User: I have an antibody Fv and want to learn what makes it better against its target, a putative modified peptide from an unclassified Duganella species.
Target sequence: MNLPSHSSDAVNVLLDKLANDDDFRAKLLAQPAETLAGIGINAGAGDIPDLRTLPSKEVVQANRVAMQEKLGSPVAMALFLLAGTV
Starting design, VH and VL: VH: QVQLQQSGAELVRPGTSVKVSCKASGYTFTRLLLEWIKQRPGQGLEWIGVILPSSGYTNYNEKFRVKATLTADKSSSTAYMQLSSLTSDDSAVYFCARIQHDYWGQGTLVTVSA VL: DIVMTQAAPSVPVTPGESVSISCRSSKSLLWSPDDYLLFWFLQRPGQSPQVLIYRGSNRYSGVPDRFSGSGSGTAFTLRISRVEAEDVGVYYCMQSFDLPFTFGSGTRLEIK
How does it sit?

Model: Residues are numbered sequentially along each chain, so these are not antibody-scheme numbers. All the structures and binding labels here are computed, and none has been measured.

In the predicted complex, the heavy chain covers a helical, greasy patch. H:Leu33, H:Val50, H:Tyr57 and H:Ile99 all touch target Phe80, and H:Arg98 forms a salt bridge with target Asp50. The light chain grips the loop from target Leu51 to Ser56 and the tail from Gly84 to Val86. L:Trp31 reaches both, while L:Phe97 lies against target Asn63 and Val86 and pairs with Val86 backbone to backbone.

User: Start with the pair H:P53L + L:W31F. What did the old residues do?

Model: H:Pro53, in CDR-H2, has no lasting contact with the target. L:Trp31, in CDR-L1, touches target Thr53, Leu54, Pro55, Val59, Met67, Leu81, Gly84, Thr85 and Val86, and its backbone pairs with that of Ser56.

Computed binding is about level, so neither mutation is carried forward. H:Leu53 still finds no partner. L:Phe31 keeps the backbone pairing and touches Thr53, Leu54, Pro55, Gly84 and Val86. Phe is smaller than Trp but still aromatic, which may be why so much of the contact survives.

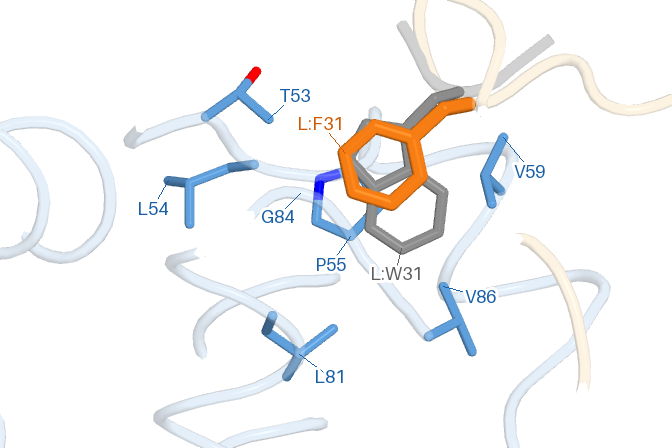
L:W31F beside target Thr53, Leu54, Pro55, Val59, Leu81, Gly84 and Val86, with the old side chain in gray, the new one in orange and the target in blue. In every panel, a dashed line is a polar contact in that particular model; the description keeps to bonds found in a majority of the models.

User: What about a smaller residue there, in L:W31V + L:F97Q?

Model: This mutant changes two aromatic anchors of the starting design: L:Trp31, with the broad contacts just listed, and L:Phe97 in CDR-L3, which touches target Asn63 and Val86.

It underperforms in silico by a wide margin, and the working design stays as it was. The model no longer settles on a binding arrangement, so there are no new contacts to read. Both mutations remove aromatic bulk, a likely reason, but the pair cannot say which matters more.

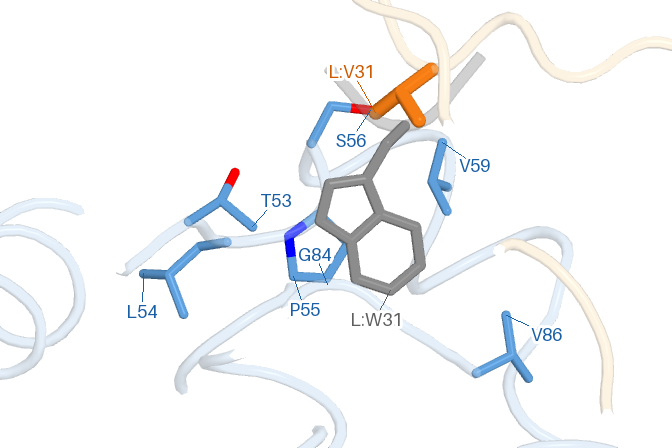
L:W31V laid onto the earlier design's pose, with target Thr53, Leu54, Pro55, Ser56, Val59, Gly84 and Val86.

User: And L:L30G + L:Y54K?

Model: L:Leu30, in CDR-L1, only grazes target Val59. L:Tyr54, a framework residue, rests against target Leu51.

The score hardly moves, and the mutant is set aside. L:Gly30 still grazes Val59, but L:Lys54 has no lasting contact, and L:Arg55 loses its hydrogen bond to the backbone of Leu51. These contacts may simply contribute little to the predicted affinity.

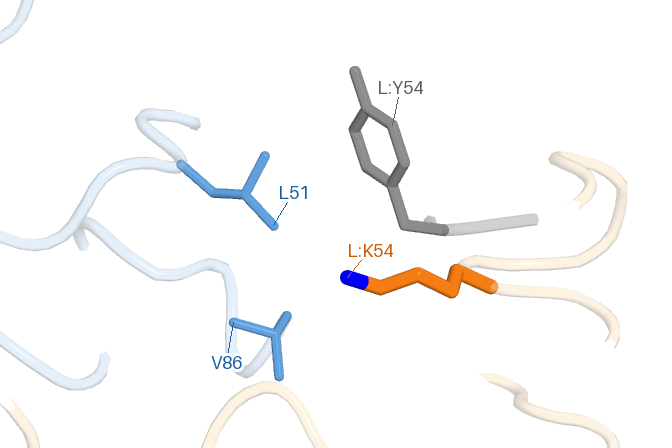
L:Y54K near target Leu51 and Val86.

User: Next is L:L30V + L:L37Q. Isn't Gln an odd swap for Leu?

Model: It trades a greasy side chain for a polar one. L:Leu37, in CDR-L1, touches target Gly84, and L:Leu30 again just grazes Val59.

Computed binding goes up, and both mutations join the working design. The direct contacts are unchanged: L:Gln37 still meets Gly84 and L:Val30 still grazes Val59. Nearby, L:Leu99 gains target Thr85, while the L:Ser96 side chain loses its hydrogen bond to the backbone of Gly84. Those contacts don't clearly explain the gain, and the pair leaves the credit undivided.

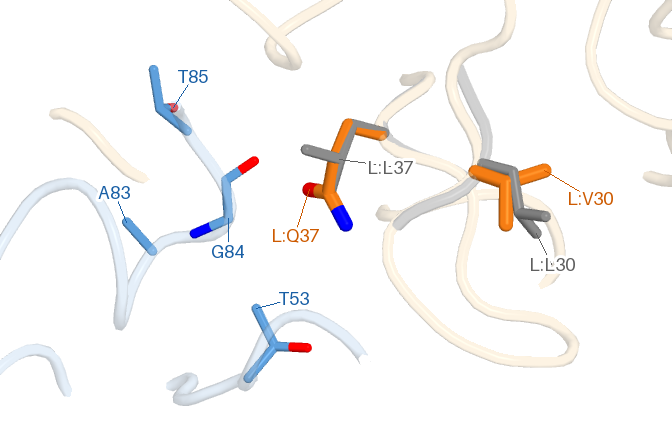
L:L37Q and L:L30V near target Thr53, Ala83, Gly84 and Thr85.

User: Now L:W31F again, this time alone in the updated working design?

Model: Yes, and here L:Trp31 has the same broad contacts as at the start, running from target Thr53 to Val86.

The mutant outperforms the working design in silico and replaces it. L:Phe31 keeps the backbone pairing with Ser56 and touches Thr53, Leu54, Pro55, Leu81, Gly84, Thr85 and Val86, giving up Val59 and Met67. Across the interface, the H:Arg31 side chain gains a hydrogen bond to the backbone of target Ala43. A plausible reading is that the smaller aromatic ring fits this pocket with less crowding.

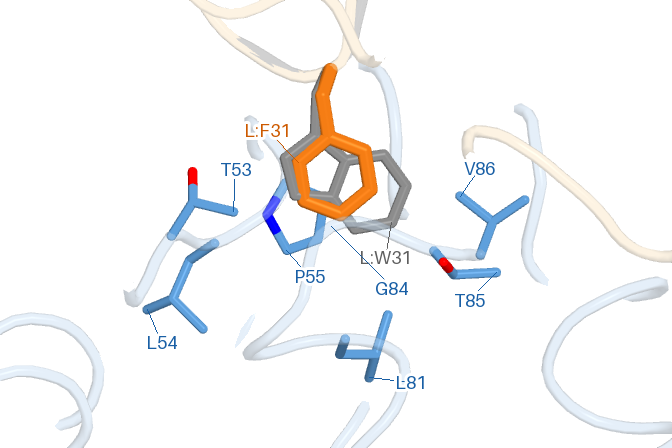
L:W31F, made alone, with target Thr53, Leu54, Pro55, Leu81, Gly84, Thr85 and Val86.

User: Does the neighbouring position matter? Take L:S32H + L:D98M.

Model: L:Ser32, in CDR-L1, touches target Ser56, and L:Asp98, in CDR-L3, touches target Val86.

Predicted affinity is essentially unchanged, so the working design stands. L:His32 keeps Ser56 and adds a hydrogen bond to Thr53, while L:Met98 keeps Val86. An extra hydrogen bond need not help overall, since polar groups also give up contact with water to form one.

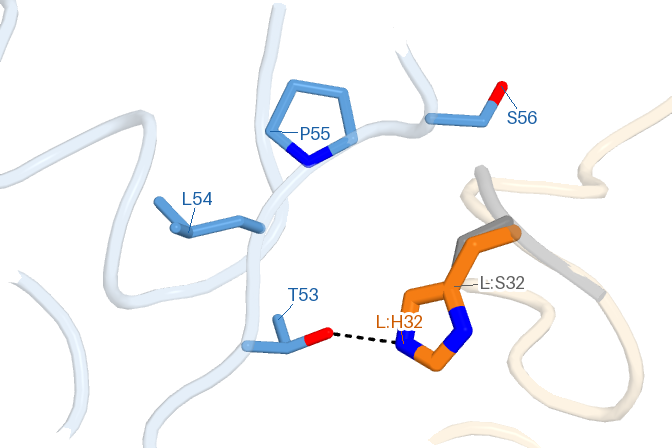
L:S32H with target Thr53, Leu54, Pro55 and Ser56.

User: What if the side chains get longer, as in L:D35E + L:Q37R?

Model: L:Asp35, in CDR-L1, hydrogen-bonds to target Thr53, and L:Gln37 touches target Gly84.

The mutant is far inferior by the score and is dropped. The whole pose shifts. L:Glu35 is left with only a marginal contact to Thr53, while L:Arg37 hydrogen-bonds to Thr53 and touches Thr85. H:Arg31 even picks up a salt bridge with target Asp50, so new polar contacts alone do not rescue the design. The added length of both side chains may be what disturbs the fit, though the pair doesn't separate them.

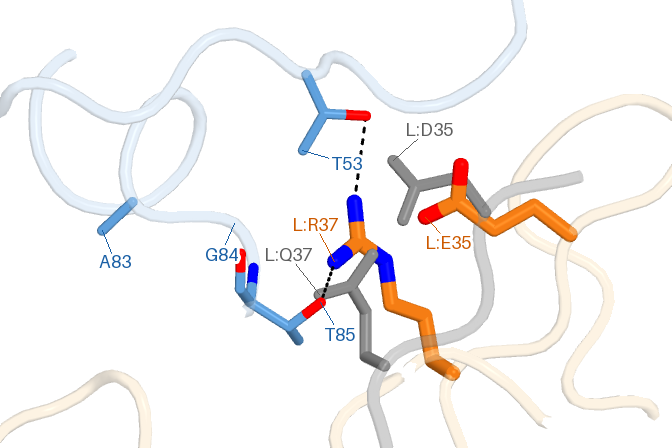
L:Q37R and L:D35E near target Thr53, Ala83, Gly84 and Thr85.

User: Then H:Q100N + L:F97Y?

Model: H:Gln100, in CDR-H3, touches target Pro49. L:Phe97 now touches target Val59 and Val86, with its backbone pairing to Val86 intact.

The result is a near tie, and neither mutation is kept. The shorter H:Asn100 has only a trace of contact with Pro49. L:Tyr97 keeps Val86 and the backbone pairing but loses Val59. Tyr is still aromatic, which could explain why it is tolerated.

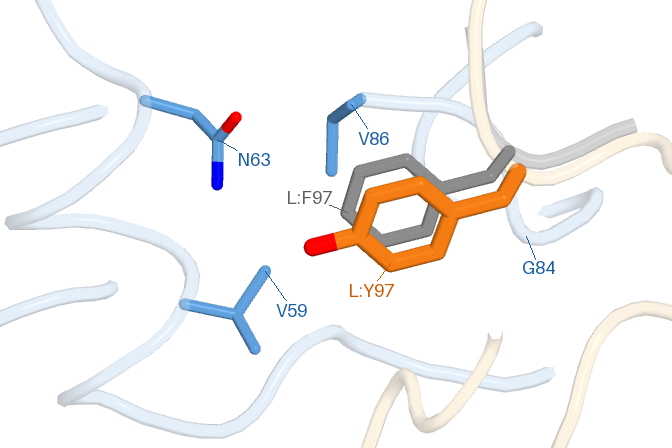
L:F97Y with target Val59, Asn63, Gly84 and Val86.

User: And a small polar residue at that spot, in L:F97N + L:D98E?

Model: The old residues are L:Phe97, with the contacts just described, and L:Asp98, which touches target Val86.

Computed binding goes down sharply, and the working design is kept. No dependable pose emerges, so the new contacts are unknown. Asn has neither the size nor the greasy surface of Phe, which makes it the likelier culprit, but L:D98E came along and cannot be cleared.

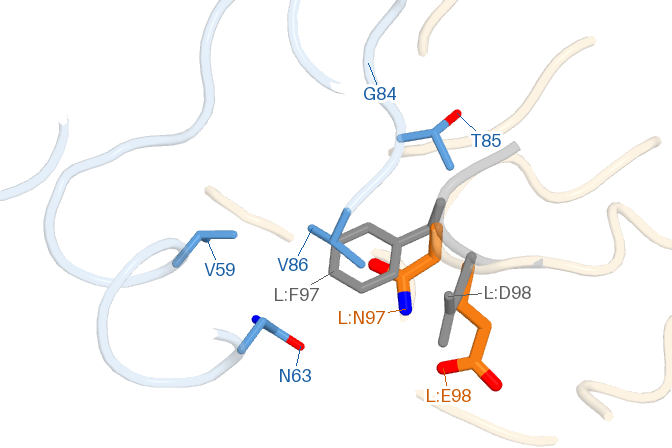
L:F97N and L:D98E laid onto the earlier design's pose, with target Val59, Asn63, Gly84, Thr85 and Val86.

User: Over to the heavy chain: H:Y57L on its own?

Model: H:Tyr57, in CDR-H2, touches target Ser73 and Ala76 in the working design.

Predicted affinity is lower, so Tyr stays. H:Leu57 loses Ala76 and only brushes Ser73, and contacts made by H:Arg31, H:Leu52 and L:Phe97 fade too. Leu is greasy but lacks the broad, flat ring, which probably costs it surface here.

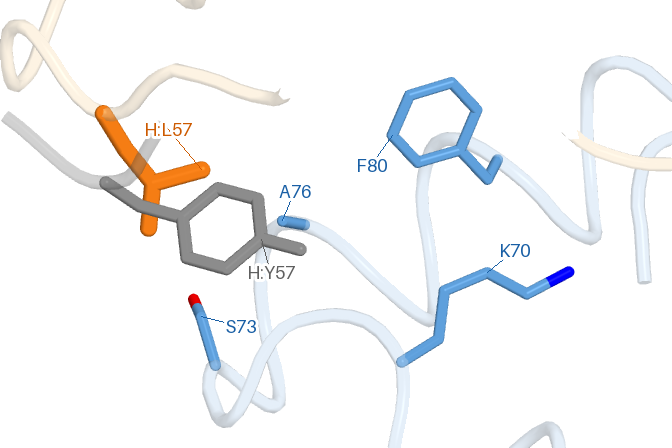
H:Y57L with target Lys70, Ser73, Ala76 and Phe80.

User: How about H:L32Y + L:Q37L, which puts the original Leu back at L:37?

Model: H:Leu32, in CDR-H1, touches target Pro49, and L:Gln37 touches Gly84.

The mutant does far worse by the score and goes no further. L:Leu37 holds Gly84 and even adds Thr85, but H:Tyr32 only skims Pro49 and Asp50, and H:Arg31 loses its contacts with Ala43 and Gly44. The bulkier, more polar Tyr may fit poorly, though the two mutations were not tested apart.

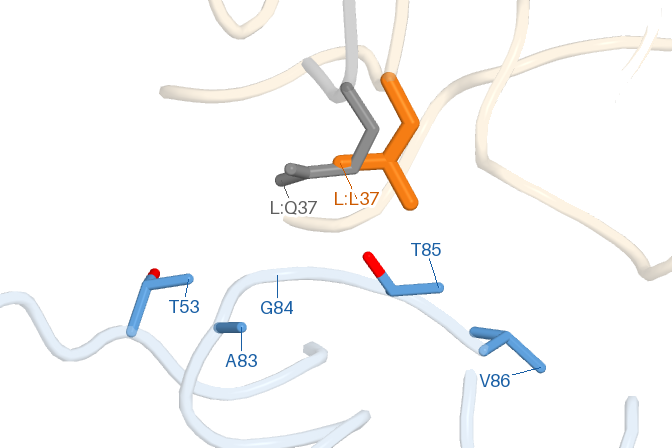
L:Q37L with target Thr53, Ala83, Gly84, Thr85 and Val86.

User: H:L33I + L:S32D looks gentler. Is it?

Model: On paper, one half is: Leu to Ile keeps the size and greasiness. H:Leu33, in CDR-H1, touches target Leu79 and Phe80, and L:Ser32 touches Ser56.

In silico, the mutant falls far behind, and the working design stays. H:Ile33 still meets Leu79 and Phe80, but L:Asp32 has no lasting contact, and H:Arg31 again loses Ala43 and Gly44. The negative charge brought in by Asp is a reasonable suspect, but not an isolated one.

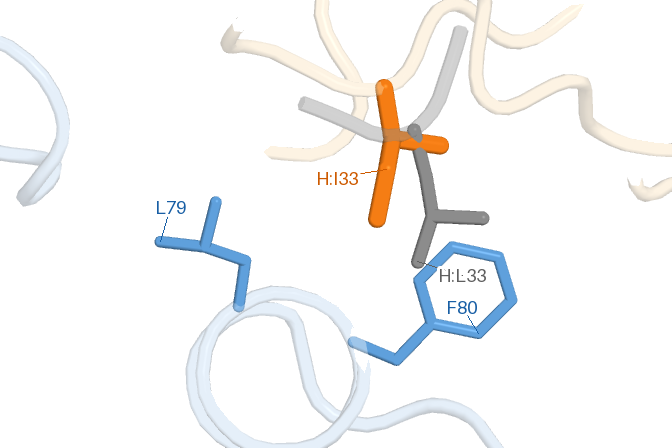
H:L33I, with the old binder laid onto the new pose, near target Leu79 and Phe80.

User: Back to H:57, with H:T28S + H:Y57F?

Model: H:Thr28, in CDR-H1, just grazes target Gly46 and Asp47. H:Tyr57 touches Ser73 and Ala76.

This mutant is superior by the score, and both mutations enter the working design. H:Phe57 keeps Ser73 and Ala76 and adds Leu71. H:Ser28 has no lasting contact, but H:Leu32 and H:Leu52 now touch Asp47, and H:Ser54 hydrogen-bonds to it. H:Arg31 gives up Ala43 and Gly44. Phe keeps the ring without the polar hydroxyl, which may suit this mostly greasy spot, though H:T28S could share the credit.

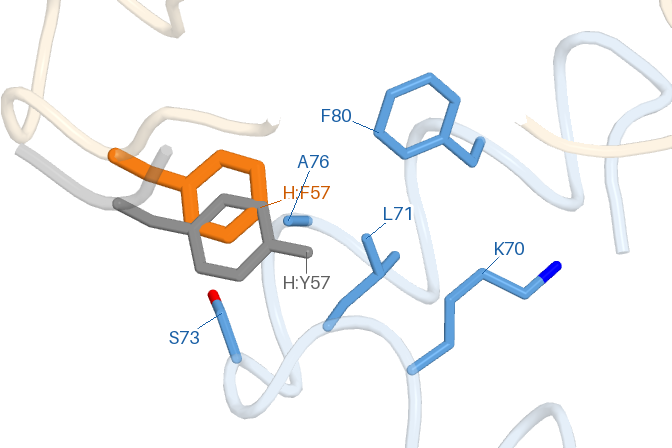
H:Y57F with target Lys70, Leu71, Ser73, Ala76 and Phe80.

User: Would a charge work there, in H:L32F + H:F57R?

Model: H:Leu32 now touches target Asp47, and H:Phe57 touches Leu71, Ser73 and Ala76.

The mutant underperforms badly, and neither mutation is kept. The model finds no reliable pose, so there are no contacts to compare. Placing a charged Arg against greasy Leu71 and Ala76 probably hurts, but H:L32F may contribute.

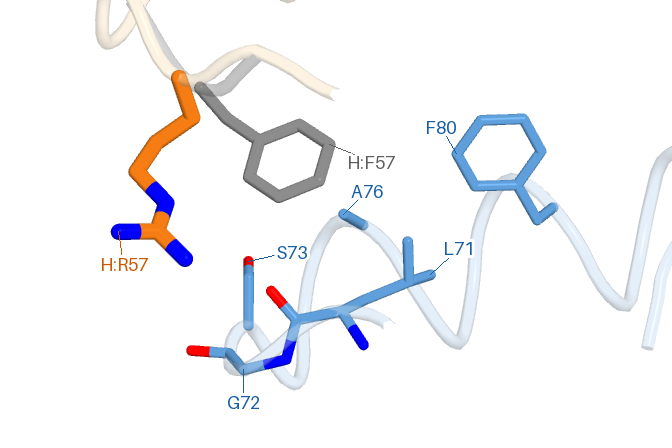
H:F57R laid onto the earlier design's pose, with target Leu71, Gly72, Ser73, Ala76 and Phe80.

User: And L:F31L + L:L99I?

Model: L:Phe31 touches target Thr53, Leu54, Pro55, Gly84, Thr85 and Val86. L:Leu99, in CDR-L3, touches Phe80 and Thr85.

Computed binding drops steeply, and the working design is unchanged. L:Leu31 keeps its backbone pairing with Ser56 but touches only Pro55 and Gly84. L:Ile99 trades Thr85 for Lys70. Losing the aromatic ring at L:31 is the likelier cause, with L:L99I not ruled out.

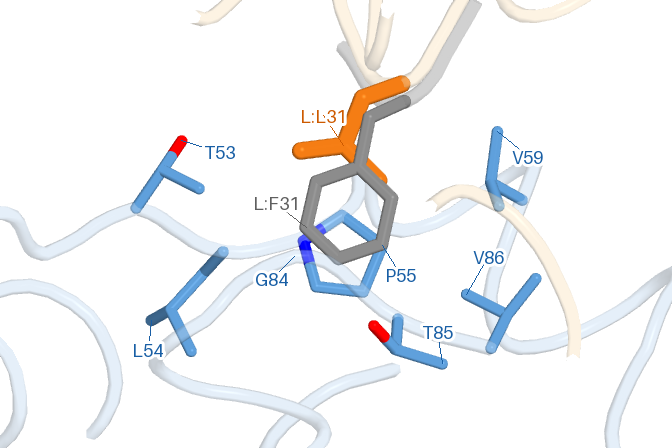
L:F31L with target Thr53, Leu54, Pro55, Val59, Gly84, Thr85 and Val86.

User: So which design comes out on top?

Model: The one carrying L:L30V, L:L37Q, L:W31F, H:T28S and H:Y57F. Its predicted affinity is far higher than the starting design's.
Final design, VH and VL: VH: QVQLQQSGAELVRPGTSVKVSCKASGYSFTRLLLEWIKQRPGQGLEWIGVILPSSGFTNYNEKFRVKATLTADKSSSTAYMQLSSLTSDDSAVYFCARIQHDYWGQGTLVTVSA VL: DIVMTQAAPSVPVTPGESVSISCRSSKSLVFSPDDYQLFWFLQRPGQSPQVLIYRGSNRYSGVPDRFSGSGSGTAFTLRISRVEAEDVGVYYCMQSFDLPFTFGSGTRLEIK

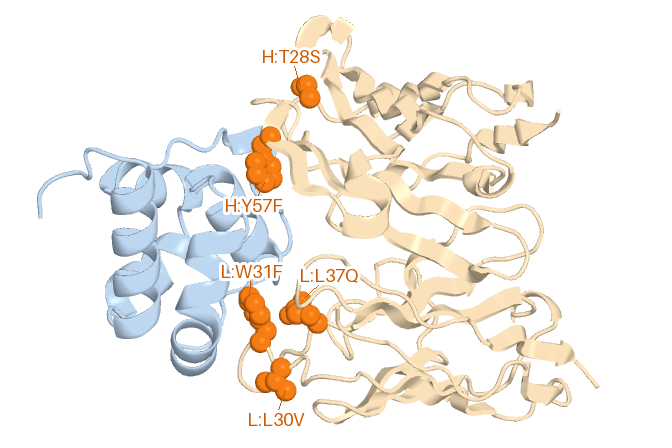
The whole final complex, with the target in pale blue, the binder in pale orange and the side chains that differ from the start as orange spheres.

User: What does this target want from a binder?

Model: The predictions favor aromatic side chains at three positions. At L:31, Phe bridges the Thr53 to Pro55 loop and the Gly84 to Val86 tail. It beats Trp when tested alone, while Val and Leu appear only in pairs that fail. At L:97, Phe or Tyr holds up against Val86, while Gln and Asn occur only in failing pairs. At H:57, Leu alone is worse than Tyr, Phe arrives with a gain, and Arg sits in a failing pair.

Around target Phe80, the final design keeps greasy residues at H:33, H:50, H:99 and L:99. Leu at H:32 looks worth keeping, since Tyr and Phe there both came in losing pairs. Gln at L:37 and Asp at L:35 are the safer choices on present evidence.

What to avoid, then, is shrinking the aromatic anchors or setting a charge against the greasy patch by H:57. L:30 and L:54 seem more forgiving. Where mutations came in pairs, treat the lesson as a lead and test each one alone.